# Designing a nanobody against PqqD, one swap at a time

The target is PqqD (coenzyme PQQ synthesis protein D) from Alphaproteobacteria, a small protein that binds the precursor peptide PqqA during synthesis of the cofactor PQQ. The sequence used here may be one domain of it.

Target sequence: MSETAQAPGQGVGQGSGIVPRLPRGVRLKFDETRGQWLLLAPERLVKVDDIAVAILKRCDGVATIEAIVEDLAATFAADRAQIDADVRRLLNELAAKRMVDL

The binder is a nanobody, which grips mainly through three loops, CDR1, CDR2 and CDR3. Residues are numbered sequentially along each chain.

Starting nanobody: QVQLQESGGGLVQAGGSLRLSCAASGTISALDRMGWYRQAPGKERELVASIISENYTNYADSVKGRFTISRDNAKNTVYLQMNSLKPEDTAVYYCAVKKSFLTSTDDDYNYWGQGTQVTVSS

Predicted complex (target, then binder):
């Protein structure tokens, strides 16, 4: 597994190495009282839907965006390019709120 | 910008069927949620059905087994097949799209259609 991943990283694209993660102090929490998922940070809180949760649970500081997209495209049986756009849209929105590190 | 246009509403006898269509203009992606809501006079708007993909659908309890939501991504269109219609299904039916995965509220649909009337006579 780990030793066979060395070749993909030498591509031309600037985005092929981004490894998203939740910043220190940011975490997902299921609110049992309200039956909803929250993304918690020290200075703000946002409600997230089940699709955002699926994406954010894969933002572990190890998987690249490309790996996350491949996994989600299989999970949703959906076009990879559209999943890539959706994932990047979510992550860019959260990065602007300082709730994801890219 | 997304603009939504519903069609297929009308008058139908109880037990009958209708198929609603909603064509979206603009960009709709694979993980955008599309759905149908309805509002009867004097009542709050309620979810009827929503879809991301054929494996990710949701239905109100009152319509399960009778209504089917489906989506044609190539045509940017969502459908609601309504079978075994009852007078209590009478309402204005609205198409909606949710493009944001984040919300300050529990129900954050960003775009709404004008609505199409469905009337079920006994």
């Amino acid at each position: 597994m780990s030793e066979t991943a060395q070749a993909p990283g030498q591509g031309v694209g600037q985005g092929s190495g981004i490894v998203p993660r939740l910043p220190r102090g940011v975490r997902l929490k299921f609110d049992e009282t309200r039956g909803q998922w929250l993304l918690l940070a020290p200075e703000r809180l946002v409600k997230v839907d089940d699709i955002a949760v699926a994406i954010l649970k894969r933002c572990d500081g190890v998987a690249t965006i490309e790996a996350i997209v491949e996994d989600l495209a299989a999970t949703f049986a959906a076009d990879r390019a559209q999943i890539d756009a959706d994932v990047r849209r979510l992550l860019n929105e959260l990065a602007a709120k300082r709730m994801v590190d890219l | 910008q997304v603009q939504l246009q519903e069609s297929g509403g009308g008058l139908v006898q109880a037990g009958g069927s209708l198929r609603l269509s909603c064509a979206a203009s603009g960009t709709i992606s694979a993980l955008d949620r599309m759905g149908w809501y309805r509002q009867a006079p004097g009542k709050e708007r309620e979810l009827v059905a929503s879809i991301i993909s054929e494996n990710y659908t949701n239905y109100a309890d009152s319509v399960k087994g009778r209504f089917t939501i489906s989506r044609d991504n190539a045509k940017n269109t969502v459908y609601l097949q309504m079978n075994s219609l009852k007078p209590e299904d009478t309402a204005v039916y609205y198409c909606a799209v949710k493009k944001s995965f984040l919300t300050s509220t529990d129900d954050d649909y960003n775009y709404w259609g004008q609505g199409t009337q469905v009337t079920v006579s006994s």

The site lies across target helices, with a strand alongside. Its greasy part includes I51, I55, F76, I83, L90 and L94. Charges surround it: D50, D86 and E93 are acidic, while K47, R89 and K97 are basic.

In the starting model, L31 in CDR1 and F101 in CDR3 cover much of the greasy surface. R33 forms a salt bridge with the target's D50, and D32 forms one with its R89. CDR2 adds I52 against I51 and Y56 against F76.

All structures and rankings here are computed by a structure prediction model, and no experiment has confirmed any of them. Each design is compared with the incumbent, the best design so far.

## A30D

Problem: A30 sits in CDR1 and rests on the target's Q82. The swap puts a negatively charged aspartate in place of this small, apolar residue. Does the site welcome the charge?

Solution: The design ranks worse, and the incumbent stays. The model gives no reliable placement for D30, so its new contacts cannot be read. One plausible reason is charge, since the target's acidic D86 is close to this loop.

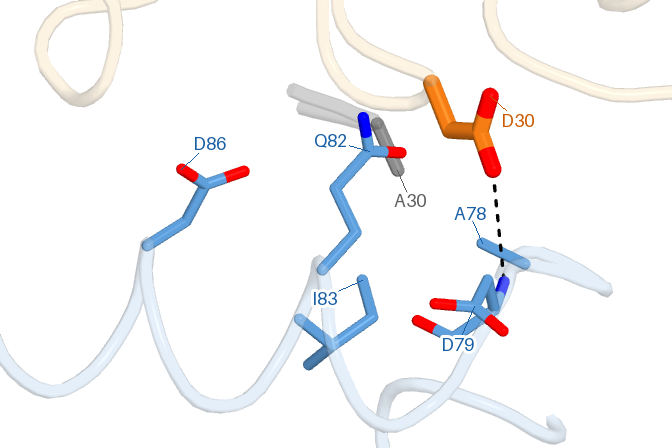
The A30D swap, with the old side chain in gray, the new one in orange and target residues including Q82, I83 and D86 in blue. Here and below, any dashes link polar atoms that lie close in one sampled model; the text counts only contacts that most of the models share.

## K98Y

Problem: K98 is in CDR3 and has no lasting contact with the target. The swap trades its flexible positive charge for a broad aromatic ring. Can a seemingly idle position be put to work?

Solution: This design is expected to be a weaker binder, so K98 remains. Y98 has no trustworthy pose. Because K98 itself shows no steady contact, the interface does not explain the drop.

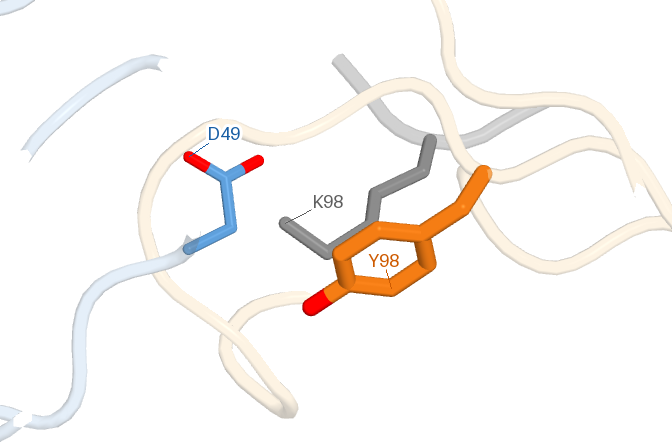
The K98Y swap near the target's D49.

## S29A and K98G

Problem: Two swaps arrive together. S29, in CDR1, hydrogen-bonds to the target's D86, and S29A removes the hydroxyl group. K98G strips the side chain from the CDR3 position that lacks a steady contact. What does the pair do?

Solution: The pair ranks worse and is set aside. Neither new residue is placed with confidence. Losing the serine's polar group may hurt, but the two swaps are never separated, so neither can be blamed.

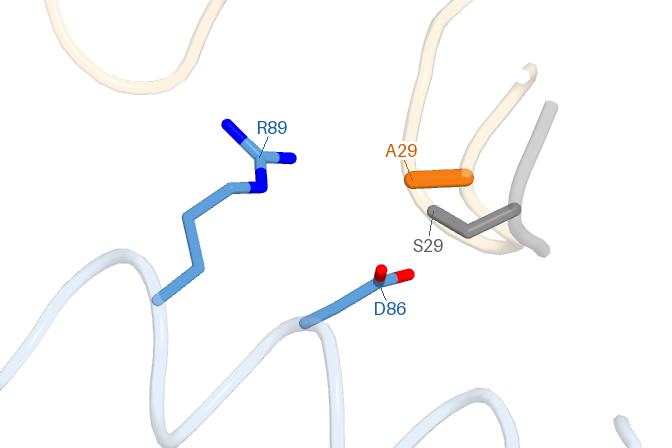
The S29A swap beside the target's D86 and R89.

## L31R and D32N

Problem: These swaps are neighbors in CDR1. L31 packs on the target's I51, F76, I83 and D86, and its backbone hydrogen-bonds to D86. D32 forms a salt bridge with R89, although it also sits close to the like-charged D86. L31R brings in a long positive charge, while D32N removes a negative one. Is this a good trade near an acidic residue?

Solution: The double swap ranks worse, and the incumbent keeps both residues. The contacts of R31 and N32 cannot be read reliably. A charged side chain is probably a poor replacement for leucine on a greasy patch, but the share of each swap is unknown.

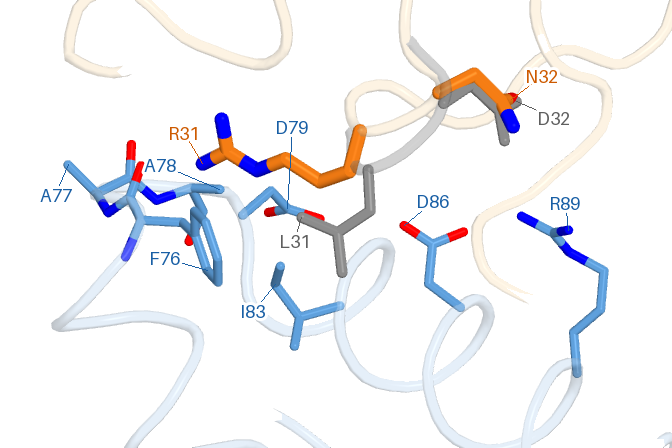
L31R and D32N, with the variant laid onto the earlier design's pose, near the target's F76, I83, D86 and R89.

## R33Y and Y56F

Problem: R33, in CDR1, forms a salt bridge with the target's D50, and Y56, in CDR2, packs on F76. R33Y replaces the charge with an aromatic ring. Y56F keeps a ring but drops its hydroxyl. Can aromatic character make up for the lost polarity?

Solution: It is expected to be a weaker binder, and neither swap is kept. The model is unsure where both new side chains go. Loss of the positive charge opposite D50 is a likely contributor, though the pair leaves the effect of Y56F unresolved.

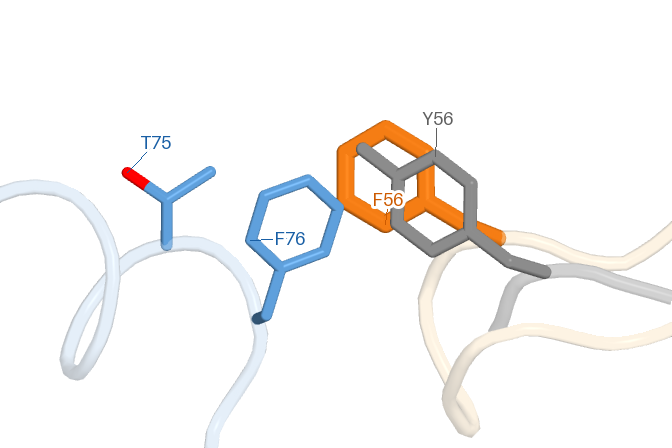
The Y56F swap beside the target's T75 and F76.

## L31S

Problem: Here L31 changes alone. The leucine still packs on the target's I51, F76, I83 and D86, with its backbone bonded to D86. Serine is smaller and polar. Can the site spare leucine's bulk?

Solution: Apparently not: the design ranks worse, and L31 stays. S31 has no dependable pose. The likely reason is that serine offers too little apolar surface to cover this patch.

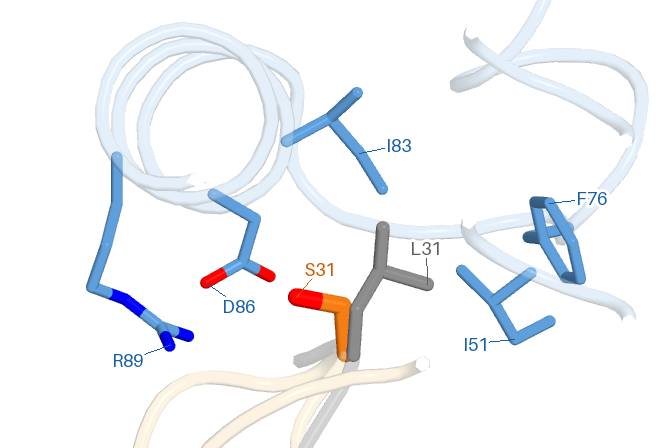
L31S, with the variant laid onto the earlier design's pose, near the target's I51, F76, I83 and D86.

## L31A and D106Y

Problem: L31A keeps the CDR1 residue apolar but makes it much smaller. D106Y, in CDR3, exchanges an acidic residue without a steady target contact for a large aromatic one. Does a small greasy residue suffice at 31, and does a ring help at 106?

Solution: Together they make a design that ranks worse, so both original residues remain. Neither replacement is confidently positioned. Lost bulk at 31 is a reasonable suspect, but D106Y could also contribute.

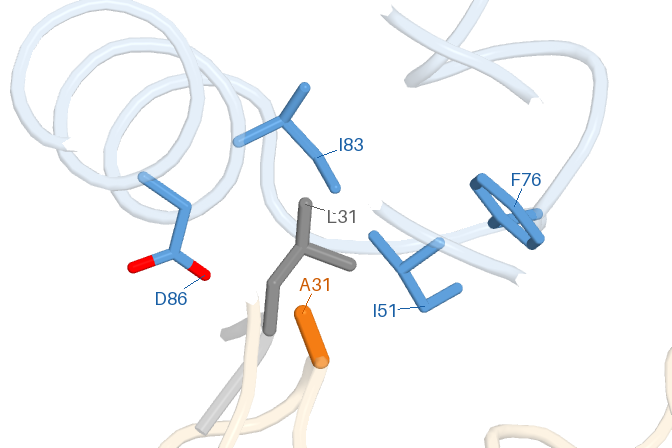
The L31A swap among the target's I51, F76, I83 and D86.

## Y56V and F101I

Problem: Both swaps replace an aromatic residue with a branched, greasy one. Y56 packs on the target's F76 from CDR2. F101, in CDR3, packs on I51, A52, D86, R89 and L90, and its backbone pairs with that of D49. Is greasiness enough without the rings?

Solution: The pair is expected to be a weaker binder, and the incumbent holds. V56 and I101 both lack a clear pose. Less aromatic surface may be the cause, but the model does not show which loss matters more.

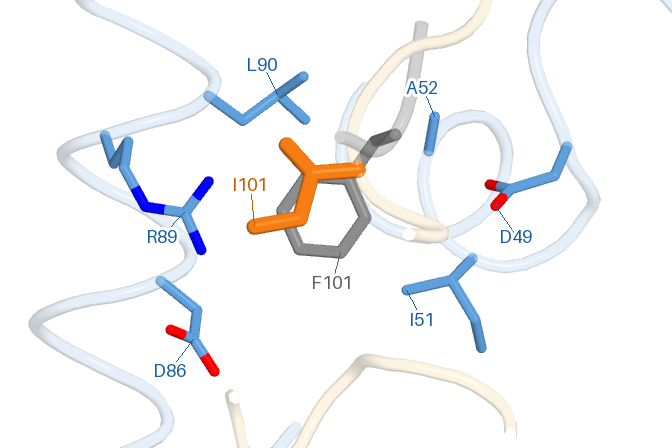
The F101I swap near the target's D49, I51, R89 and L90.

## S53G and E54G

Problem: These adjacent swaps are in CDR2. S53 only grazes the target's F76, and E54 has no steady contact. Two glycines remove both side chains and make the loop more flexible. Does the loop lose its footing or settle closer?

Solution: The design ranks better and becomes the incumbent, carrying both glycines. G53 now lightly touches F76 and A78, while the backbone of G54 hydrogen-bonds with those of F76 and A77. Nearby, N55 gains packing on A77. Smaller residues may let the loop sit closer, although the swaps cannot be credited separately. The gain comes despite the loss of D32's salt bridge with R89.

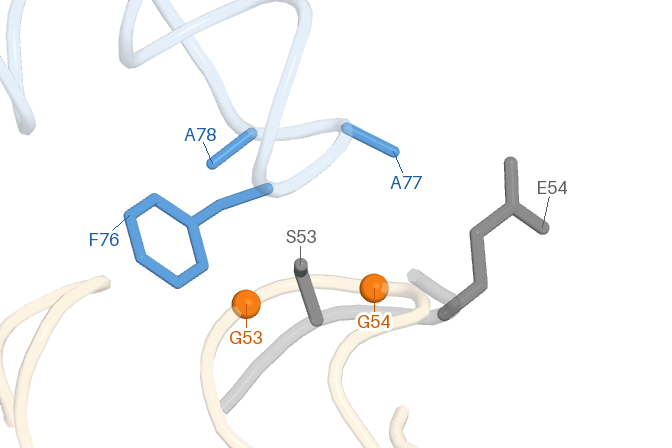
S53G and E54G, with the old binder laid onto the new pose, at the target's F76, A77 and A78.

## R33A

Problem: R33 still forms its salt bridge with the target's D50. Alanine removes both the charge and the reach of this CDR1 side chain. How much does the incumbent depend on it?

Solution: Enough that the design ranks worse, and R33 is retained. A33 makes no steady contact with the target. The simplest inference is that D50 has lost a partner of opposite charge.

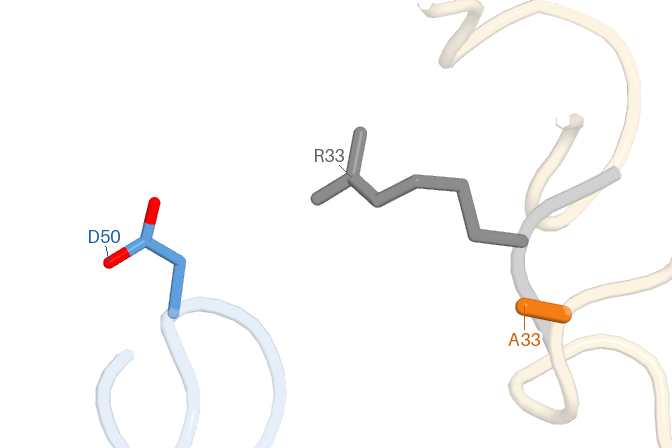
The R33A swap beside the target's D50.

## D106F

Problem: In the incumbent, D106 of CDR3 now forms a salt bridge with the target's K47. Phenylalanine offers a large greasy ring instead. Can packing replace the charge pair?

Solution: The design ranks worse, so D106 stays. F106 does pack on K47, but the salt bridge is gone, and F101 loses its packing on A52 and I55. An uncharged ring is probably a weaker match for a lysine than an acidic side chain is.

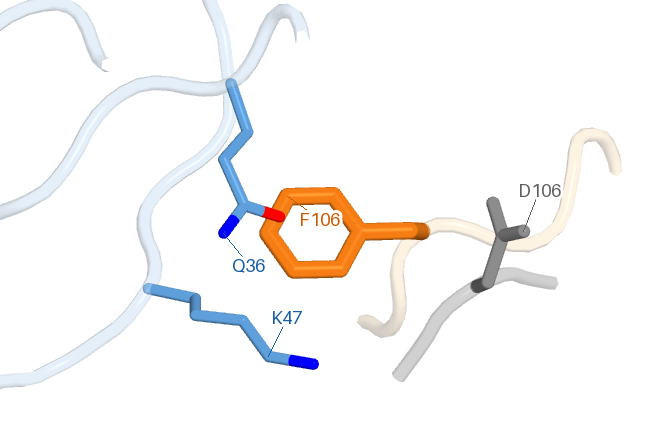
D106F, with the old binder laid onto the new pose, near the target's Q36 and K47.

## F101W

Problem: F101 lies at the center of CDR3's contacts, packing on the target's I51, A52, I55, D86, R89 and L90 and bonding to D49 through its backbone. Tryptophan keeps the aromatic character but is larger. Is there room for it?

Solution: The swap ranks better, and W101 joins the incumbent. It packs on D49, I51, D86, R89 and L90, and keeps its backbone pairing with D49, while giving up A52 and I55. Elsewhere, D32 regains its salt bridge with R89, again close to D86, and A30 packs on I83. The larger aromatic surface seems to suit this mix of greasy and charged residues.

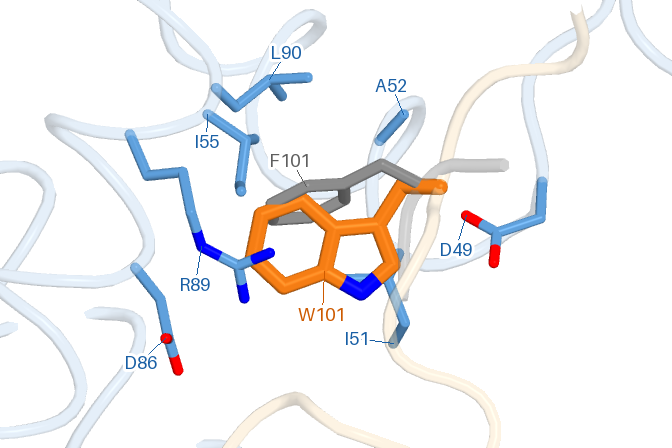
The F101W swap among the target's D49, I51, D86, R89 and L90.

## L31H

Problem: L31 packs on the target's I51, F76, I83 and D86, and its backbone bonds to D86. Histidine has a ring, but a polar one. Could it serve both the greasy patch and the acidic neighbor?

Solution: The design ranks far worse, and leucine keeps its place. H31 cannot be placed with confidence. Its polarity is a likely handicap where the leucine meets mostly greasy side chains.

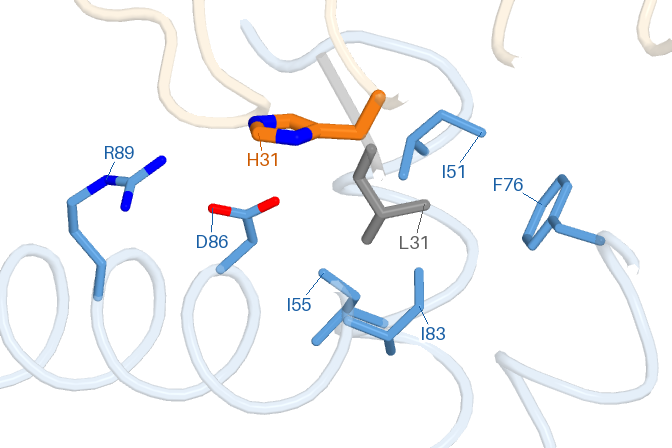
The L31H swap near the target's I51, F76, I83 and D86.

## L102M

Problem: L102, in CDR3, packs on the target's V46, V48, L90, E93 and L94. Methionine is also greasy, but longer and more flexible. Is that close enough?

Solution: No; this is expected to be a far weaker binder, and L102 stays. M102 has no steady target contact. CDR1 suffers too: A30 loses its packing on I83 and its backbone bond to D86, and D32 is no longer close to D86. Methionine's flexibility may make it harder to hold in place.

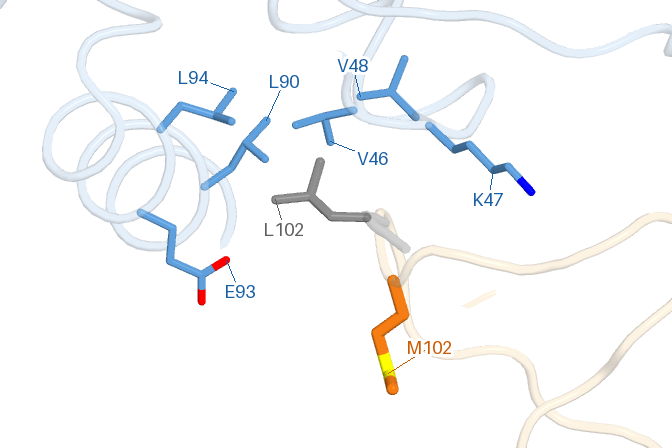
The L102M swap beside the target's V46, V48, L90 and L94.

## I52V

Problem: I52, in CDR2, packs on the target's I51 and F76. Valine has the same branched, greasy character with one carbon fewer. Does such a small trim matter?

Solution: The design ranks far better and becomes the incumbent. V52 still packs on I51 and F76. Other contacts appear: A30's backbone bonds to Q82, while T105 packs on D50 and its side chain bonds to that residue's backbone. A slimmer side chain may fit better, but the direct contacts do not explain so large a gain.

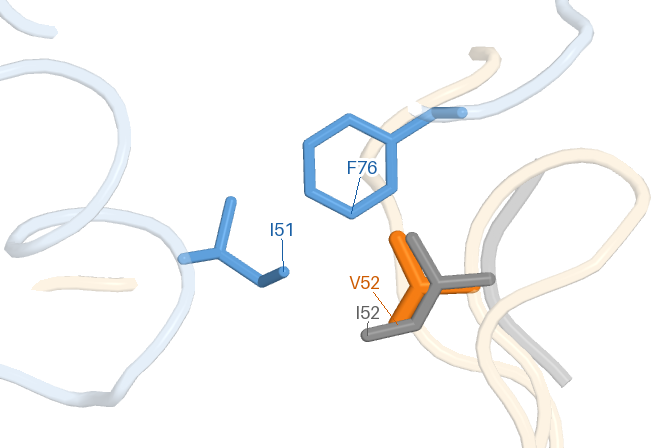
The I52V swap against the target's I51 and F76.

## N55I

Problem: N55, in CDR2, packs on the target's F76 and A77, and its side chain hydrogen-bonds to the backbone of T75. Isoleucine is greasier but cannot make that bond. Which matters more?

Solution: The design ranks worse, and N55 remains. I55 keeps the packing on F76 and A77 but loses the bond to T75. T105 also loses its contacts with D50. The missing polar group is the likeliest direct cause.

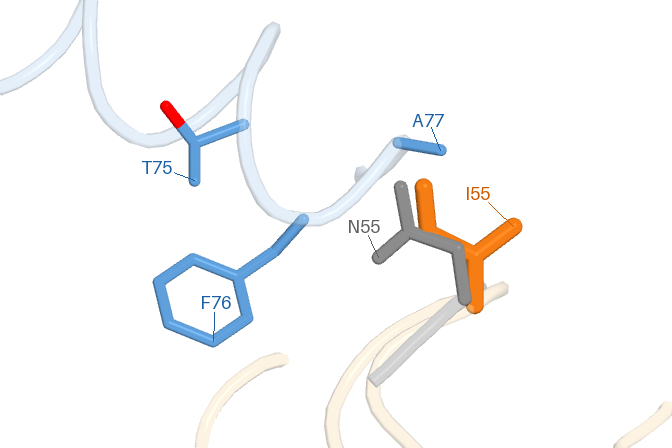
The N55I swap near the target's T75, F76 and A77.

## The overall best

The best design carries I52V, S53G, E54G and F101W, and ranks far better than the starting nanobody. Its interface is modelled with confidence.

Final nanobody: QVQLQESGGGLVQAGGSLRLSCAASGTISALDRMGWYRQAPGKERELVASIVGGNYTNYADSVKGRFTISRDNAKNTVYLQMNSLKPEDTAVYYCAVKKSWLTSTDDDYNYWGQGTQVTVSS

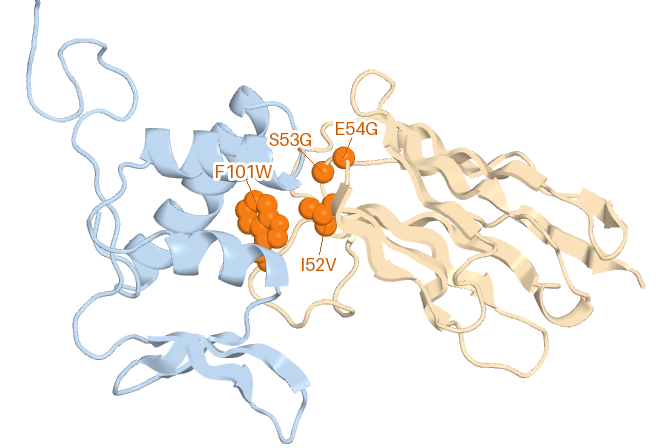
The whole final complex, with the target in pale blue, the binder in pale orange and the side chains that differ from the start as orange spheres.

## What this target wants from a binder

The predictions favor a greasy core with well-placed polar and charged partners around it. At 31, leucine is the residue to keep: arginine, serine, alanine and histidine all rank worse, though arginine and alanine were tried only alongside other swaps. L102 also looks demanding, since even methionine fails there.

At 101, a large aromatic side chain is favored, with tryptophan ahead of phenylalanine. Isoleucine appears only in a losing pair, so its own effect is uncertain. Valine is preferred to isoleucine at 52, and glycines at 53 and 54 help as a pair.

Charge and polarity matter at the edges. R33 answers the target's D50, and N55 reaches the backbone of T75. An acidic residue at 106 is favored over phenylalanine near K47. At 30, the predictions speak against adding a negative charge close to D86.

Some positions remain open. K98 is better kept than changed to tyrosine, and it pairs with D49 in the final model, but its early importance is unexplained. S29, D32 and Y56 were changed only in combination, so keeping them is the cautious choice rather than a proven need.